Q: What is the target?

A: Shikimate kinase from Paenibacillus oryzisoli, an enzyme of aromatic amino acid biosynthesis.

Q: Where is the site, given these sequences?

Target: MNIVLIGMSGAGKSTLGVLLAKALGMDFVDTDIVIQKREGKLLQEIIDHDGIERFLAIEESTVSELQLKDCVISTGGSVIYSDKAMNILQQHGQIIYLHVPYEEIQRRLINVTTRGIVIKKGNTLKDVYEERVPLYTKFSDITIDCSNKDIEQCISEMIKKVQGRH

Starting nanobody: QVQLQESGGGLVQAGGSLRLSCAASGRSVRFLKLGWYRQAPGKERELVATIFFSGITNYADSVRGRFTIARDNAKNTVYLQMNSLNPEDTAVYYCNARDINILLFTGVDYWGQGTQVTVSS

Modelled complex:
Amino acid sequence: MNIVLIGMSGAGKSTLGVLLAKALGMDFVDTDIVIQKREGKLLQEIIDHDGIERFLAIEESTVSELQLKDCVISTGGSVIYSDKAMNILQQHGQIIYLHVPYEEIQRRLINVTTRGIVIKKGNTLKDVYEERVPLYTKFSDITIDCSNKDIEQCISEMIKKVQGRH
Amino acid sequence: QVQLQESGGGLVQAGGSLRLSCAASGRSVRFLKLGWYRQAPGKERELVATIFFSGITNYADSVRGRFTIARDNAKNTVYLQMNSLNPEDTAVYYCNARDINILLFTGVDYWGQGTQVTVSS
């Protein structure tokens, strides 16, 4: 049974995912890395050269072809646009939505993009956030907000919720 | 590049209905944020309605409940169904498409040339 992390870029999927996998003695896979290895390109190169439609098709096929057991899977923020990919992930695991409030996502992403990518301050990120939150909620089995918790508290809560509802 | 062509404008009596169409070319509308804006003479262009590629919509308060935005990906077209029209809806209506980079969260806007809607009392 896999554990799948979904959420916005900047939610901490890969960081918390690695630590969760370590705590549970599971493998860890980041689907963005799998995509990059299969395509021989960085994600940005795929979008720049082939466009968003082709990128989303590659993401769908990559996720749909995963054959993983007892794995923590960190997904890209756009995976929820594919019903096919999400249905396959749900069949083989529990879906955790890592919820982070918009203002904190904005703060985290501005910090990252200052080092190499520019995000315009404005409505585009908020528009995407507001579109995606209902989709993350729709596909998730569990929602966790770690924005005001240390990492140890977040991992403990994730373990508790995955191993049982109380 | 995205080219947008509006149609369906015209003269209609108050209480009537119109359906605007915006045909896109150059790219599929499937992954674009689509919208309708309007501009009355002497006023600034204002938002009427938007629809995201997920289907989530947003409406200006002045049109909520009367107007409906919809997309048809197979026809590469976005529509605005306008019901219960009143003279205050008189404006040039513009189709908008925003191409959003989902990694950088930047956007490029494309605009149509507009179609006139006139609502008589």

A: It is largely helical, with hydrophobic target residues such as Ile47, Ile52 and Leu56 alongside acidic Asp127 and Glu131. Numbering is sequential along each chain, not by an antibody scheme. All structures and changes in binding here are computed, not measured.

Q: The first round is F31W+K33R, in CDR1. Binder Phe31 rests against target Ile52, Glu53 and Leu56, and Lys33 forms a salt bridge with target Asp127. What happens?

A: Predicted affinity rises sharply, making this the parent sequence. Trp31 keeps those neighbours and hydrogen-bonds to Glu53, which phenylalanine's ring cannot do. Arg33 retains the bridge and adds packing against Asp127. Either edit could be responsible.

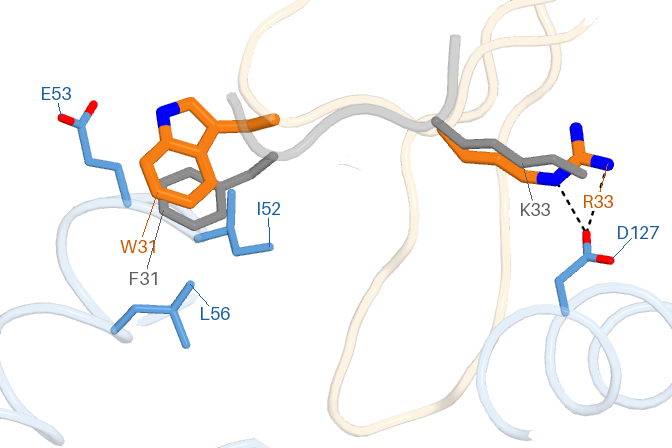
F31W+K33R beside target Ile52, Glu53, Leu56 and Asp127, with old side chains gray, new ones orange and target residues blue. The close-ups each come from a single predicted structure, whose polar contacts are dashed; a bond that most other predictions lack is treated as absent in the text.

Q: What about I100R+L103I, in CDR3? Ile100 touches target Thr124 and Val128, and Leu103 meets target Leu43, Gln44 and Ile47.

A: The pair badly underperforms in silico. No reliable bound arrangement emerges, so there are no contacts to explain why.

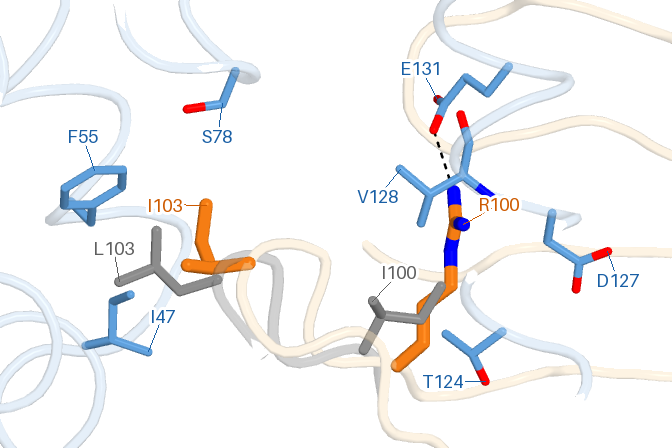
I100R+L103I with target Ile47, Phe55, Thr124, Asp127, Val128 and Glu131.

Q: And W31F+I100R, replacing the tryptophan on target Ile52, Glu53 and Leu56 and the isoleucine on Thr124 and Val128?

A: It is predicted to be strongly deleterious, again without a trustworthy model. Both setbacks include Arg100, but neither tests it alone.

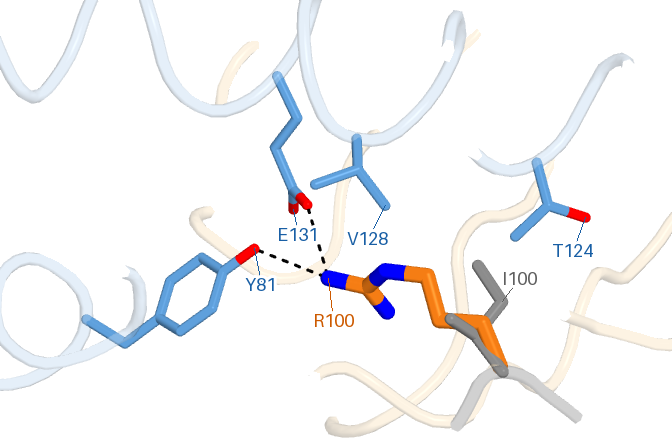
I100R near target Tyr81, Thr124, Val128 and Glu131.

Q: How does L103I+L104R fare? Leu103 lies on target Leu43, Gln44 and Ile47, while Leu104 touches Gln44 and makes a backbone hydrogen bond to target Lys121.

A: It outperforms in silico and becomes the parent sequence. Ile103 trades Leu43 for target Phe55. Arg104 gives up the Lys121 bond but forms a salt bridge with target Asp48, which binder Asn101 now hydrogen-bonds to as well. Engaging that carboxylate plausibly helps, though the edits are not separated.

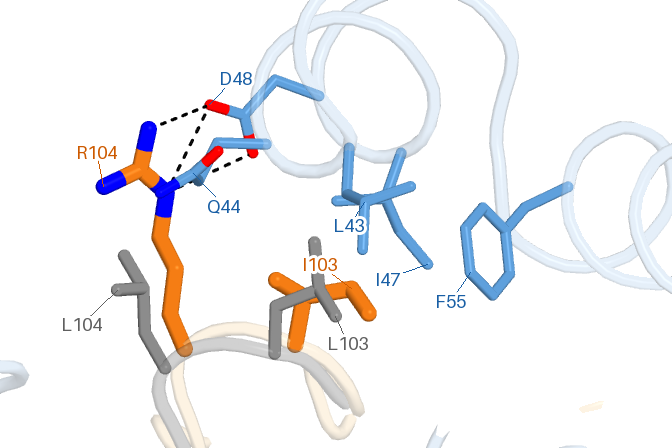
L103I+L104R among target Leu43, Gln44, Ile47, Asp48 and Phe55.

Q: Next is W31F+R98L. Trp31 now covers target Ile52, Glu53 and Leu56 without its hydrogen bond, and CDR3's Arg98 bridges to target Asp127.

A: Predicted affinity falls steeply. Phe31 keeps the same neighbours, while Leu98 only grazes Asp127. The smaller ring or the missing bridge could account for it.

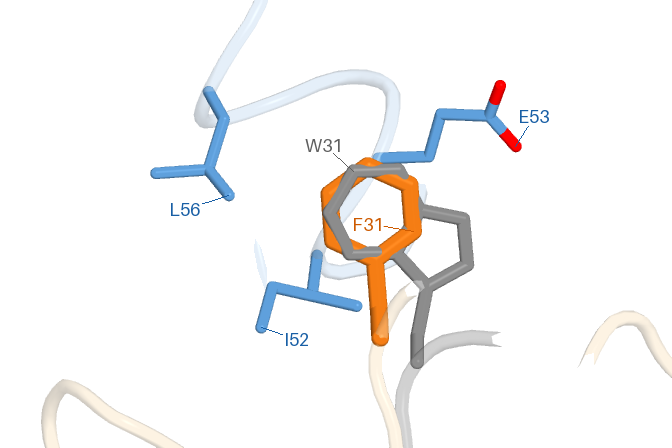
W31F against target Ile52, Glu53 and Leu56.

Q: Suppose Ile100, on target Thr124 and Val128, changes along with those two, giving W31F+R98L+I100R?

A: This also underperforms heavily in silico. Arg100 preserves the packing and bridges to target Glu131, but Phe31 loses Leu56, Leu98 offers Asp127 no charge, and Asn101 releases Asp48. The new bridge apparently cannot offset the losses.

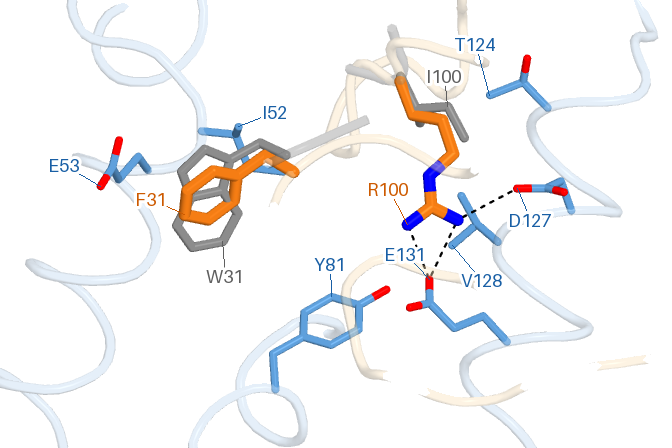
I100R and W31F with target Ile52, Glu53, Tyr81, Thr124, Asp127, Val128 and Glu131.

Q: What does W31F+I100R do on the current parent sequence, where Trp31 still meets target Ile52, Glu53 and Leu56, and Ile100 meets Thr124 and Val128?

A: Once more, predicted affinity falls a long way. The nanobody's placement is too uncertain to interpret.

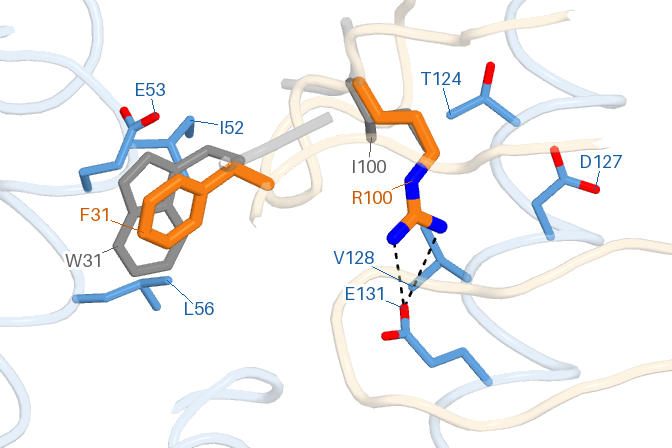
I100R and W31F beside target Ile52, Glu53, Leu56, Thr124, Asp127, Val128 and Glu131.

Q: Consider W31E+I103M+R104H. Besides Trp31's patch, this involves Ile103, on target Gln44, Ile47 and Phe55, and Arg104, bridged to Asp48.

A: The combination is predicted to be very deleterious, and no dependable complex results. On chemistry alone, Glu31 might repel target Glu53, and mostly neutral histidine would pair poorly with Asp48.

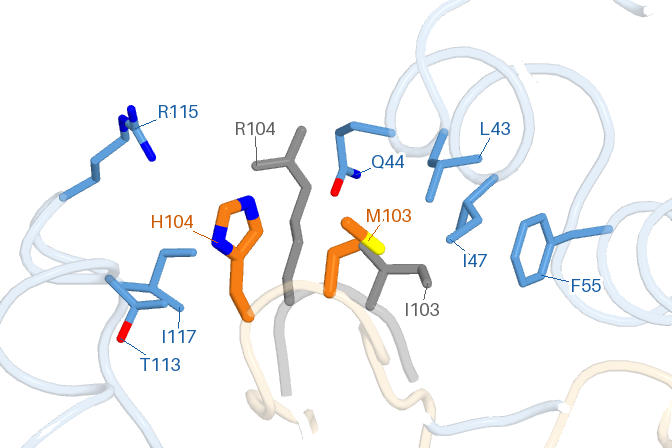
I103M+R104H with target Leu43, Gln44, Ile47, Phe55, Thr113, Arg115 and Ile117.

Q: What about F52W+G107L? Phe52, in CDR2, lies against target Asp127 and Glu131, and Gly107, in CDR3, just brushes target Thr124.

A: It underperforms by a wide margin in silico. Both edits add bulk, and glycine's flexibility goes, but without a credible model the cause stays open.

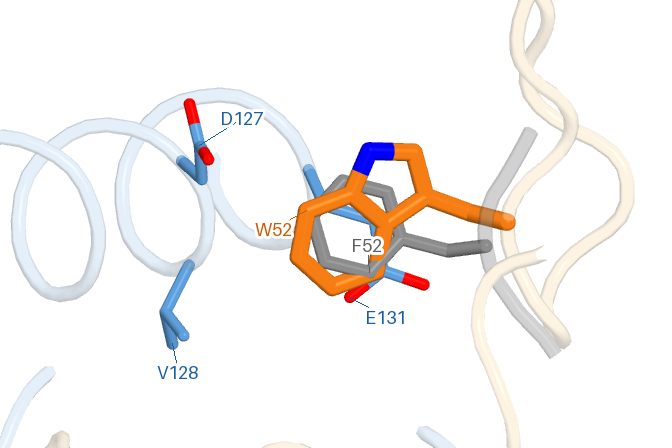
F52W near target Asp127, Val128 and Glu131.

Q: Then comes I102L+I103A+T106S, all in CDR3. Ile102 contacts target Ile47, Ile52, Phe55 and Leu56; Ile103 contacts Gln44, Ile47 and Phe55; Thr106 skims Thr124.

A: Predicted affinity falls greatly. Leu102 keeps only Ile52, and Ala103 only Ile47. Ser106 gains a backbone hydrogen bond to Thr124, probably little compensation for so much lost hydrophobic packing.

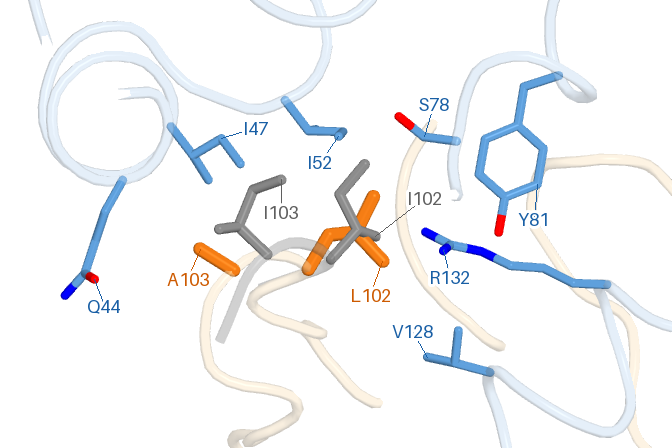
I102L and I103A among target Gln44, Ile47, Ile52, Ser78, Tyr81, Val128 and Arg132.

Q: And S54G+I102L? Ser54, in CDR2, touches target Tyr81 and hydrogen-bonds to Glu131, while Ile102 occupies that hydrophobic patch.

A: A large deleterious effect is predicted. Gly54 bonds to Glu131 through the backbone but loses Tyr81. Leu102 again reaches only Ile52, suggesting that isoleucine's branching fits better despite their equal size.

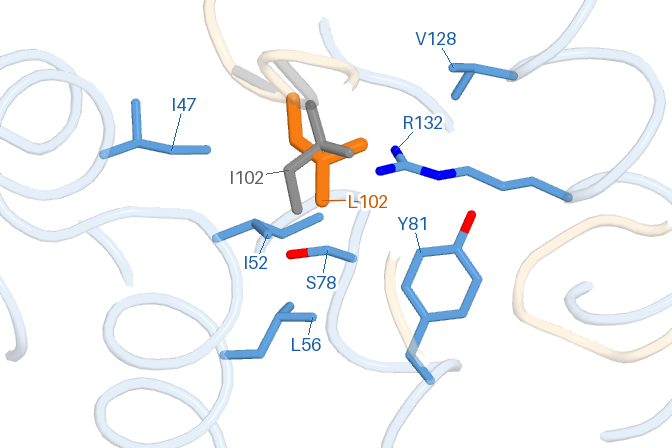
I102L with target Ile47, Ile52, Leu56, Ser78, Tyr81, Val128 and Arg132.

Q: S54G+N101S+I102L repeats those edits and also replaces Asn101, the hydrogen-bond partner of target Asp48. How does it compare?

A: Against the parent sequence, it underperforms severely in silico. The shorter serine might miss Asp48, but the model is too uncertain to tell.

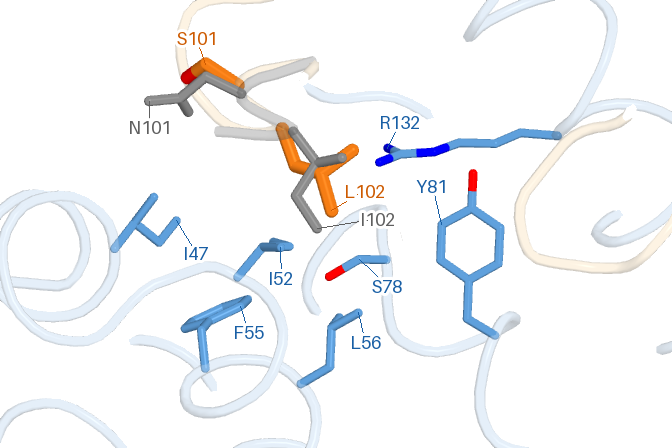
I102L and N101S near target Ile47, Ile52, Phe55, Leu56, Ser78, Tyr81 and Arg132.

Q: What of F52W+F53W+I103P? Phe52 meets target Asp127 and Glu131, Phe53 meets target Ile52, Leu56 and Tyr81, and Ile103 meets Gln44, Ile47 and Phe55.

A: Predicted affinity falls markedly, with no convincing docked structure. Larger rings could crowd CDR2, or proline could distort CDR3.

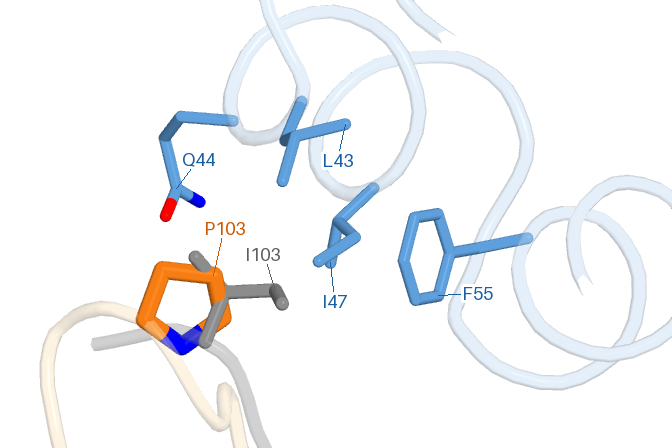
I103P beside target Leu43, Gln44, Ile47 and Phe55.

Q: How about W31R+I56L? Trp31 covers target Ile52, Glu53 and Leu56, and CDR2's Ile56 lies on target Glu131, Pro134 and Leu135.

A: These edits are predicted to be highly deleterious. Arg31 touches only Glu53, and Leu56 of the binder loses Leu135. Binder Arg30 gains a salt bridge to Glu53, but charge seems a poor substitute for the nonpolar contacts.

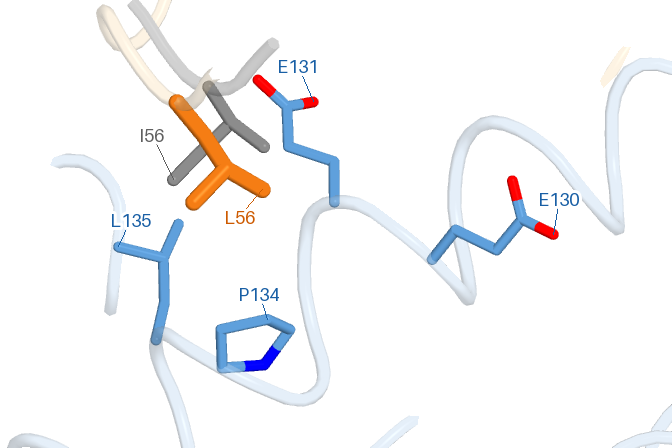
I56L with target Glu130, Glu131, Pro134 and Leu135.

Q: And V29I+R98L+I100R? Val29, in CDR1, has no consistent target contact, Arg98 bridges to target Asp127, and Ile100 touches Thr124 and Val128.

A: Predicted affinity rises, and this becomes the parent sequence. Ile29 still lacks a steady contact and Leu98 scarcely reaches Asp127, but Arg100 keeps the packing and bridges to both Asp127 and Glu131, seemingly taking over Arg98's role. Ile102 exchanges Phe55 and Leu56 for target Tyr81 and a backbone hydrogen bond to Arg132. The unsuccessful W31F+R98L+I100R differs only at positions 29 and 31, which points to Trp31's value, although Ile29 may contribute.

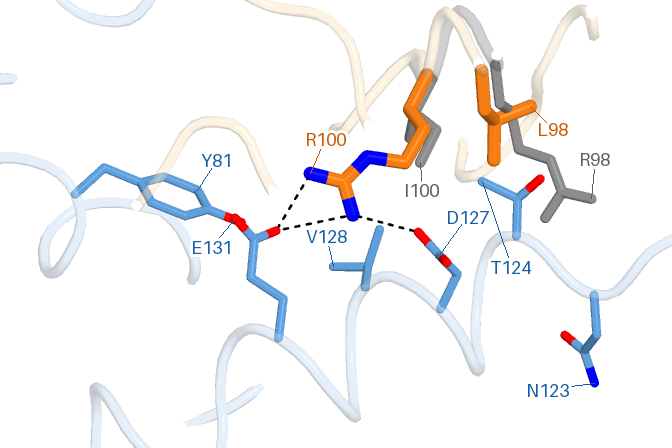
I100R and R98L near target Tyr81, Asn123, Thr124, Asp127, Val128 and Glu131.

Q: Which design is best overall?

A: That last one, carrying V29I+F31W+K33R+R98L+I100R+L103I+L104R. It far outperforms the start in silico, with a confidently modelled interface.

Final nanobody: QVQLQESGGGLVQAGGSLRLSCAASGRSIRWLRLGWYRQAPGKERELVATIFFSGITNYADSVRGRFTIARDNAKNTVYLQMNSLNPEDTAVYYCNALDRNIIRFTGVDYWGQGTQVTVSS

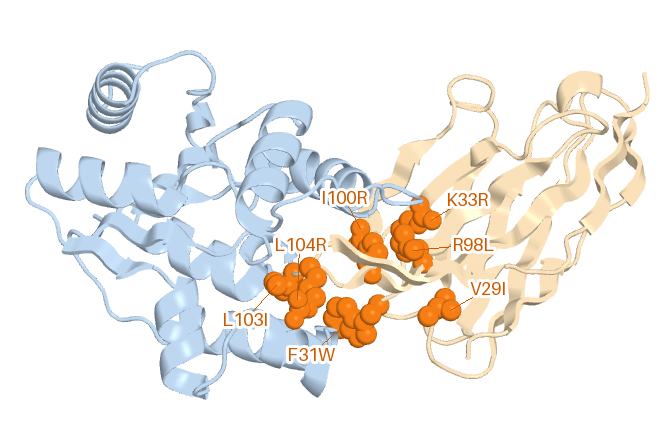
The whole final complex, target pale blue and binder pale orange, with side chains that differ from the start as orange spheres.

Q: What does this target want from a binder?

A: The predictions favor hydrophobic packing combined with arginines facing its acids. On the binder, that means Trp31 and Phe53 over target Ile52 and Leu56, Ile102 against Ile52 and Tyr81, and Ile103 against Ile47 and Phe55. Phe52 and Ile56 flank target Glu131, while Phe105, never varied, contacts Met8, Leu109, Leu125 and Val128. Arg33 and Arg100 pair with target Asp127, Arg100 and Ser54 engage Glu131, and Arg104 and Asn101 hold Asp48.

They disfavor designs that replace Trp31, put leucine at 102, enlarge Phe52, or put alanine, methionine or proline at 103. Every edit came with others, so these preferences are inferences, and context matters: Arg100 appears in several setbacks as well as the best design.